Designing an antibody Fv against CbpM

The target is chaperone-modulator protein CbpM from Flavobacteriaceae: MEQEYILITDFCMSHNIETHFVMELYEYGLVDVVVKEDTHYLPIQQLPKAEKILRLHSDLDINLEGIAVITRLLKRMEKMQNEITQLKNKLDLYK

The starting Fv, with VH and VL each numbered sequentially: VH: EVQLVESGGGLVQPGGSLRLSCAASGFIFDLYPMNWVRQAPGKGLEWVGFIRNEENGETTEYSTSVKGRFTISRDNSKNTLYLQMNSLRAEDTAVYYCARTKGYGRLSFWGQGTLVTVSS VL: DIQMTQSPSSLSASVGDRVTITCRASSSVLYLHWYQQKPGKAPKLLIYDASNLESGVPSRFSGSGSGTDYTLTISSLQPEDFATYYCQQSNIYSYTFGQGTKLEIK

Here is the predicted structure of the unmutated complex.
């Protein structure tokens, strides 16, 4: 198989969480979920993101709506940082 | 406070078209899947379809009864959900509700509904 | 498509009665919810994910079940509980309502 997946039930068991939690992450667009033959999977590349969200939720007591907003803000900040880097590179061409 | 206000209902002839709107306020609109649910007079609730949130690409799903005739869209800059209804039939006569999904696919908040009557 | 069948379609009961409404799915569902609807009003969410009480809903409402078979129970019927009740399944592709159960005063 060229792309690896983990069963959502297995992921939930290994982290001692309810299956509905991962499906809520998907509902907010925080992780991808793939369905094969009526079974739900989490792509392996999504594991670090899912685990980070779990820590924010459990360690900082941030609800999923808050995490969704935080994640969106962080993506916006990264985009702005990339734009600043590109503009700095263009300015260096004139030195 | 959360508010959902449907508009655009009215009388339309079979084969006609109508566009419904749902104005949303009191929440961050683009975080949530949004739904249309209808109820024919004296009948039960029937899910029409939903549109996913911005992060899930605003993709749509429809019940088989309306697929190919109805189109759900959203304008997140105006906090507005739309339902474009084409090729209307008498069985499309219903009160149309807009509803917000909030976790587990539950419809946690509903508008007041707008009546669509398809009659010659 | 998943079909949801409620039983009974209607029933009559008295204030103080215990009532039970069932919902059966044609195949396993991911989530199951219960709604109350009064005439001329939008539905109101009561129970989500089989057994969780929505905020502000009285504790006389309870839900149970898994897989294809689910129940809503009202432990001591109040005058304001005379309404139509719907179950609804959800998965990532579609939602489906049951046909409804009308609860009337005897």

All structures and outcomes described here are computed predictions, and none comes from an experiment.

1. Q: What happens with VH Asn53→Glu and VL Tyr95→Val?

A: The design is predicted to bind far worse than its parent, the starting Fv. VH Asn53, in CDR-H2, hydrogen-bonds to the backbone of target Tyr28, while VL Tyr95, in CDR-L3, only grazes target Glu27. The new complex cannot be modelled reliably. Glutamate lacks asparagine's hydrogen-bond donor, a plausible cause, but either swap could be responsible.

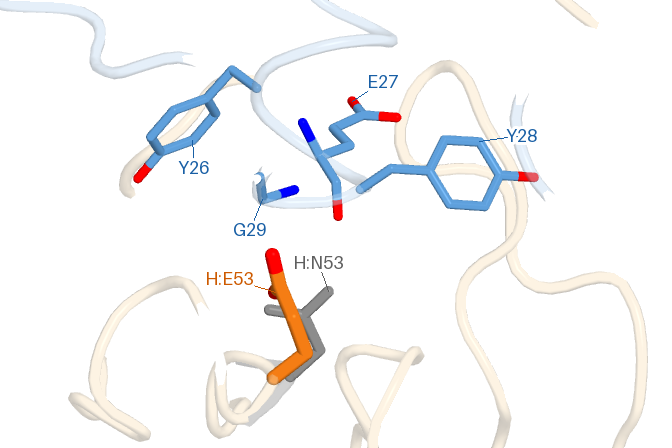
VH Asn53→Glu beside target Tyr26, Glu27, Tyr28 and Gly29, with the old side chain gray, the new one orange and target residues blue. These views use one predicted model apiece and draw its polar contacts as dashes; some don't hold up in repeat predictions, and the text doesn't count them.

2. Q: How does the parent respond to VH Tyr32→Asp with VL Asp49→Tyr?

A: The pair is predicted to weaken binding greatly. VH Tyr32, in CDR-H1, lies against target Glu65 and hydrogen-bonds to it; VL Asp49, in CDR-L2, hardly reaches target His20. The new contacts are uncertain, but aspartate would give up the ring's packing and may repel the glutamate.

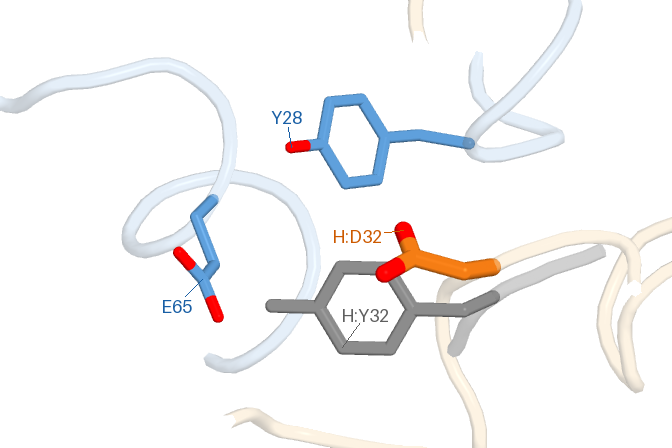
VH Tyr32→Asp with target Tyr28 and Glu65.

3. Q: What about VH Ile28→Met and VL Ile92→Glu?

A: This design is less likely to bind, by the model. VH Ile28, in CDR-H1, just brushes target Val69 and Arg72, whereas VL Ile92, in CDR-L3, rests on target Tyr26 and Val35. No dependable structure emerges, though a carboxylate probably suits that hydrophobic patch poorly.

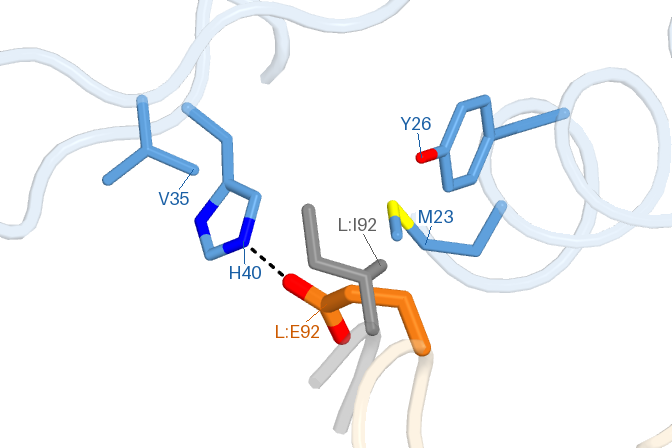
VL Ile92→Glu with target Met23, Tyr26, Val35 and His40.

4. Q: What comes of VH Gly103→Ala plus VL Ile92→Arg?

A: These swaps are predicted to impair binding severely. In the parent, VH Gly103 in CDR-H3 uses its backbone to hydrogen-bond with target Glu27. A methyl group might disturb that arrangement, and arginine brings charge to the hydrophobic patch. With the binding geometry unresolved, both remain guesses.

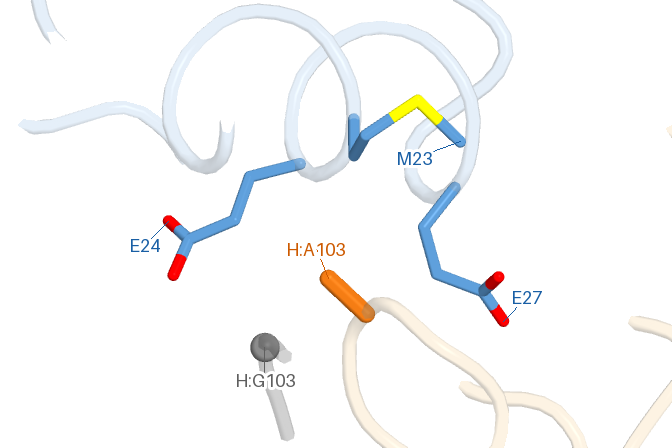
VH Gly103→Ala with target Met23, Glu24 and Glu27.

5. Q: How do VH Gly103→Asn and VL Ile92→Met fare?

A: The design is predicted to bind worse, and its placement on the target is unclear. Methionine preserves the hydrophobic character facing target Tyr26 and Val35, so suspicion falls more on losing the glycine beside target Glu27.

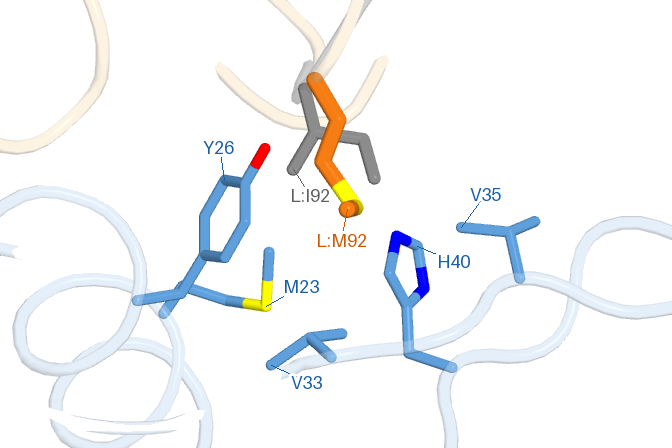
VL Ile92→Met with target Met23, Tyr26, Val33, Val35 and His40.

6. Q: What does VH Gly103→Ser do alone?

A: It is predicted to weaken binding sharply, so the starting Fv remains the parent. There is no trustworthy structure to show the fate of the backbone bond to target Glu27. Since even a small side chain is costly here, the loop probably needs glycine's compactness or its unusual backbone angles.

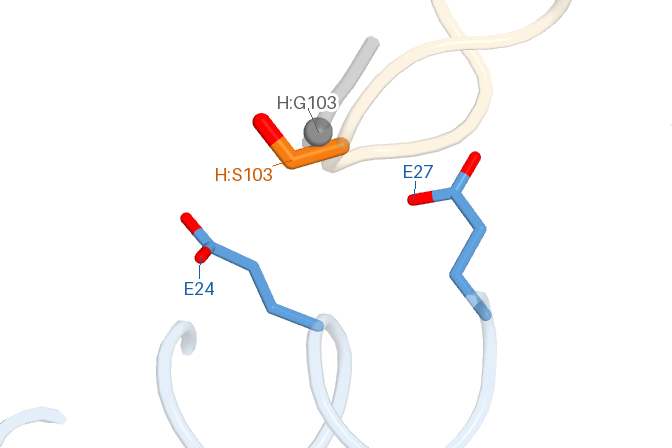
VH Gly103→Ser with target Glu24 and Glu27.

7. Q: What follows from VL Asn91→Gly and VL Ile92→Met?

A: The design is predicted to bind better and becomes the parent. VL Met92 keeps isoleucine's contacts with target Tyr26 and Val35 and also reaches target Met23 and Val33. Its longer, flexible side chain seems to cover the patch more fully. VL position 91 has no stable contact before or after, though glycine could help the loop adjust. Elsewhere, VH Tyr32 settles against target Tyr28, and the salt bridge from VH Glu55 moves from target Lys75 to Arg72.

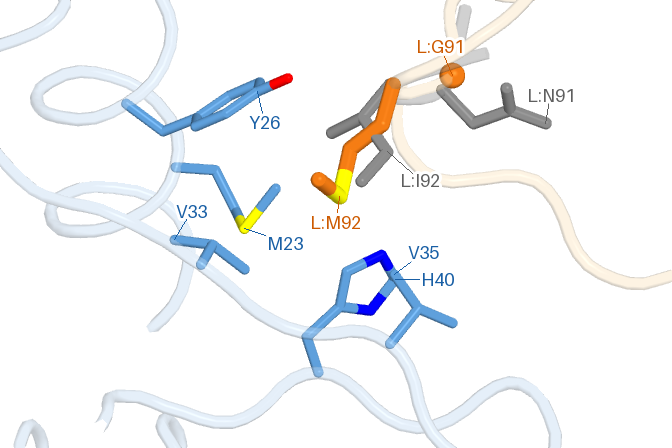
VL Ile92→Met and VL Asn91→Gly with target Met23, Tyr26, Val33, Val35 and His40.

8. Q: What is the effect of VH Gly105→Met with VH Arg106→Lys?

A: Together they are predicted to improve binding, and both carry forward. VH Met105, in CDR-H3, retains glycine's backbone bond to target Glu27 and adds packing against target Tyr26 and Glu27. VH position 106 has no lasting target contact with either residue. The added packing is the likelier explanation, although the swaps are not separated. Meanwhile, VH Pro33 and Thr101 lose packing with target Glu27, as does VH Tyr104 with target Glu24.

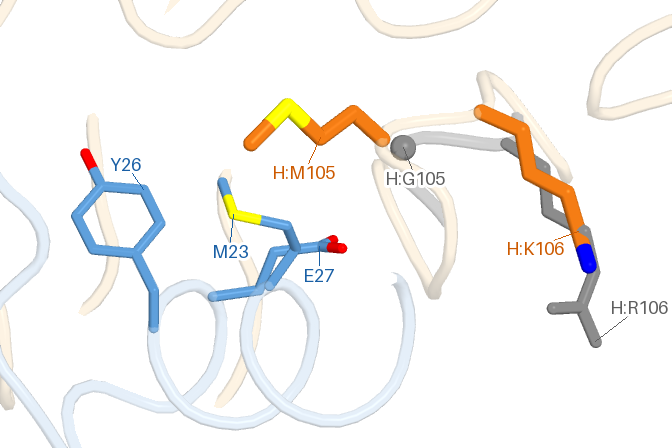
VH Gly105→Met and VH Arg106→Lys with target Met23, Tyr26 and Glu27.

9. Q: Where do VH Tyr104→Pro and VL Met92→Ile lead?

A: By the model, this design is far less likely to bind. Proline in CDR-H3 still touches target His20, but loses tyrosine's hydrogen bond to it and the backbone bond to target Glu27, consistent with proline having no amide hydrogen. VL Ile92 keeps most of methionine's contacts but misses target Val35. VH Asn56 also loses a bond to the backbone of target Glu27. Either swap may contribute.

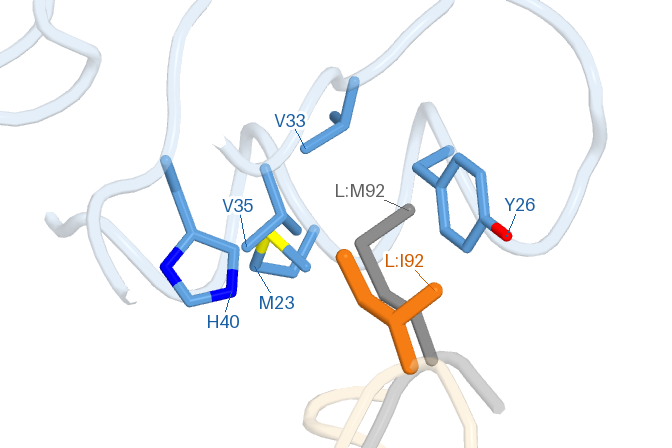
VL Met92→Ile with target Met23, Tyr26, Val33, Val35 and His40.

10. Q: How does VH Met105→Lys compare with the parent?

A: It is predicted to bind worse. Lysine forms a salt bridge with target Glu27 but gives up contact with target Tyr26, and the backbone bonds from VH positions 103 to 105 to that glutamate disappear. The charge pair apparently cannot replace methionine's fit.

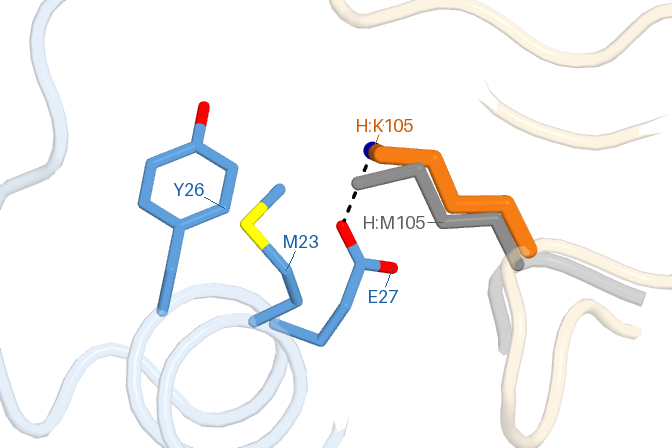
VH Met105→Lys with target Met23, Tyr26 and Glu27.

11. Q: What happens with VH Lys102→Val?

A: Predicted binding is about the same, and the parent stays. This CDR-H3 lysine only skims target Glu27, and valine makes no steady contact. The backbone bonds from VH positions 103 to 105 vanish here too, while VH Glu55 gains a salt bridge with target Lys75. Losing those bonds therefore may not, by itself, explain design 10.

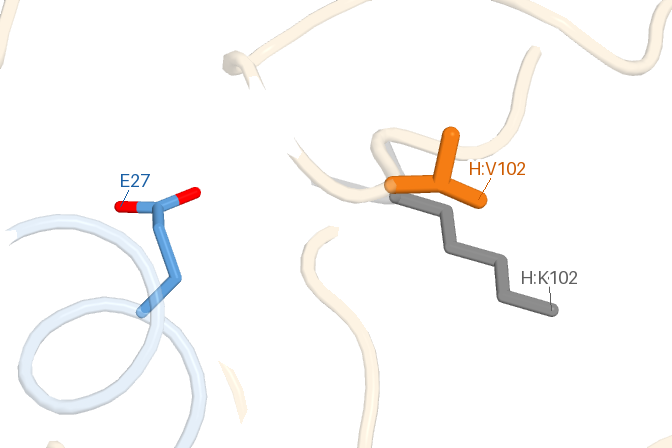
VH Lys102→Val with target Glu27.

12. Q: And VH Ile28→Gln?

A: The swap leaves predicted binding essentially unchanged and is not kept. Faint contact with target Glu65 and Val69 gives way to faint contact with target Arg72, suggesting a peripheral position that contributes little.

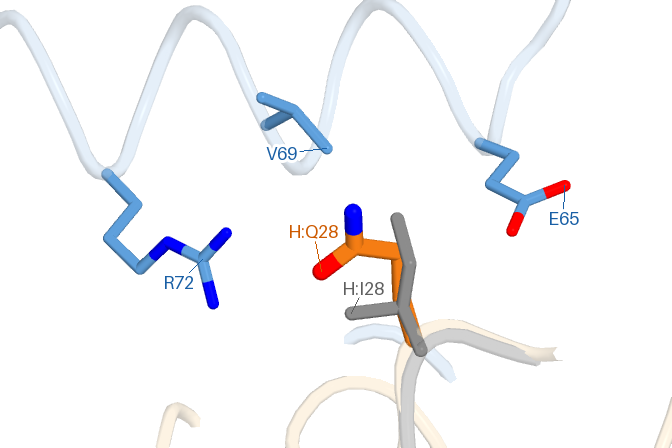
VH Ile28→Gln with target Glu65, Val69 and Arg72.

13. Q: What do VH Thr101→Tyr and VH Met105→His do together?

A: They are predicted to impair binding. Both new CDR-H3 rings lie against target Glu27, and histidine hydrogen-bonds to it. However, methionine's packing with target Tyr26 is lost, along with the backbone bonds from VH positions 103 to 105. The resemblance to design 10 points toward VH position 105 without clearing the tyrosine swap.

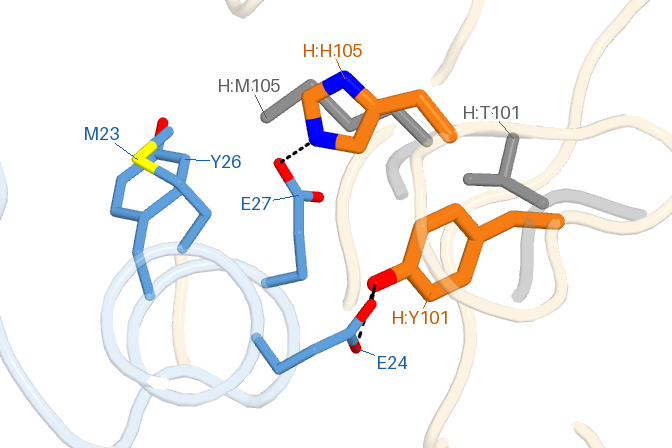
VH Met105→His and VH Thr101→Tyr with target Met23, Glu24, Tyr26 and Glu27.

14. Q: How about VH Leu31→Phe with VH Asn53→Pro?

A: The design is predicted to bind much worse. In CDR-H1, phenylalanine meets target Val69 and Arg72, where leucine meets target Glu65. Proline loses asparagine's hydrogen bonds to the backbone of target Glu27 and Tyr28, and VH Asn56 also lets go of the Glu27 backbone. As in design 1, removing the amide is a plausible but unisolated cause.

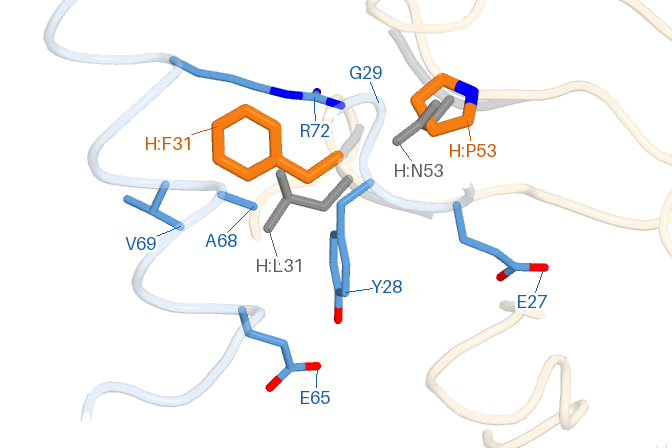
VH Leu31→Phe and VH Asn53→Pro with target Glu27, Tyr28, Glu65, Val69 and Arg72.

15. Q: What results from VH Pro33→Thr?

A: It is predicted to strengthen binding and is kept. Neither residue at this CDR-H1 position touches the target consistently, and VH Glu55 switches its salt bridge from target Arg72 to Lys75. The contacts do not explain the gain; removing proline may let the loop relax.

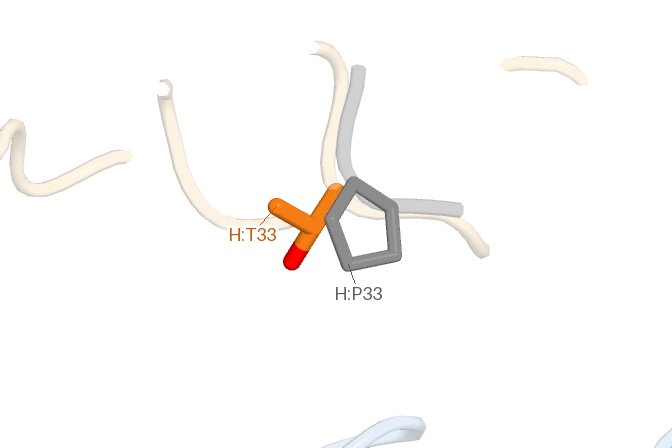
VH Pro33→Thr, with no target residue near enough to be drawn.

Design 15 is the best overall and is predicted to bind far better than the start. It carries VH Pro33→Thr, Gly105→Met and Arg106→Lys, with VL Asn91→Gly and Ile92→Met.

Its sequence is: VH: EVQLVESGGGLVQPGGSLRLSCAASGFIFDLYTMNWVRQAPGKGLEWVGFIRNEENGETTEYSTSVKGRFTISRDNSKNTLYLQMNSLRAEDTAVYYCARTKGYMKLSFWGQGTLVTVSS VL: DIQMTQSPSSLSASVGDRVTITCRASSSVLYLHWYQQKPGKAPKLLIYDASNLESGVPSRFSGSGSGTDYTLTISSLQPEDFATYYCQQSGMYSYTFGQGTKLEIK

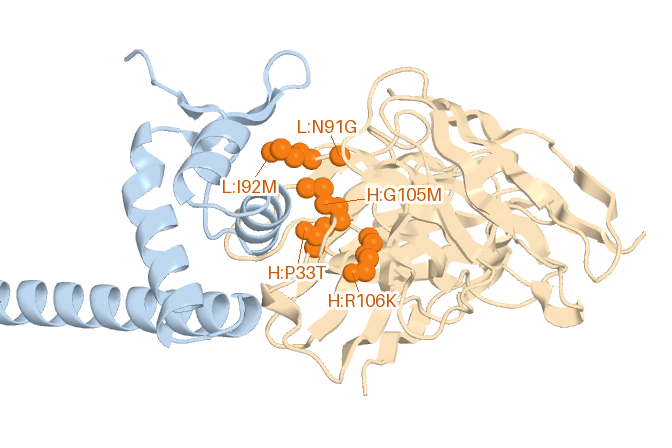
The whole final complex, with the target pale blue, the binder pale orange and side chains that differ from the start as orange spheres.

Against CbpM, the predictions favor flexible hydrophobic side chains around target Tyr26: VL Met92 spreading toward target Met23, Val33 and Val35, and VH Met105 lying across target Tyr26 and Glu27. They favor glycine at VH 103 and threonine over proline at VH 33. On the less direct evidence of paired swaps, they also favor keeping VH Tyr32 against target Glu65, VH Tyr104 against target His20, and the VH Asn53 amide against the target backbone. Acidic VH Asp30 and Glu55 complete the modelled interface by pairing with target Arg72 and Lys75.

The predictions disfavor side chains at VH 103 and lysine at VH 105, despite its salt bridge. Paired swaps also caution against charge at VL 92, acids at VH 32 or 53, proline at VH 53 or 104, and histidine at VH 105.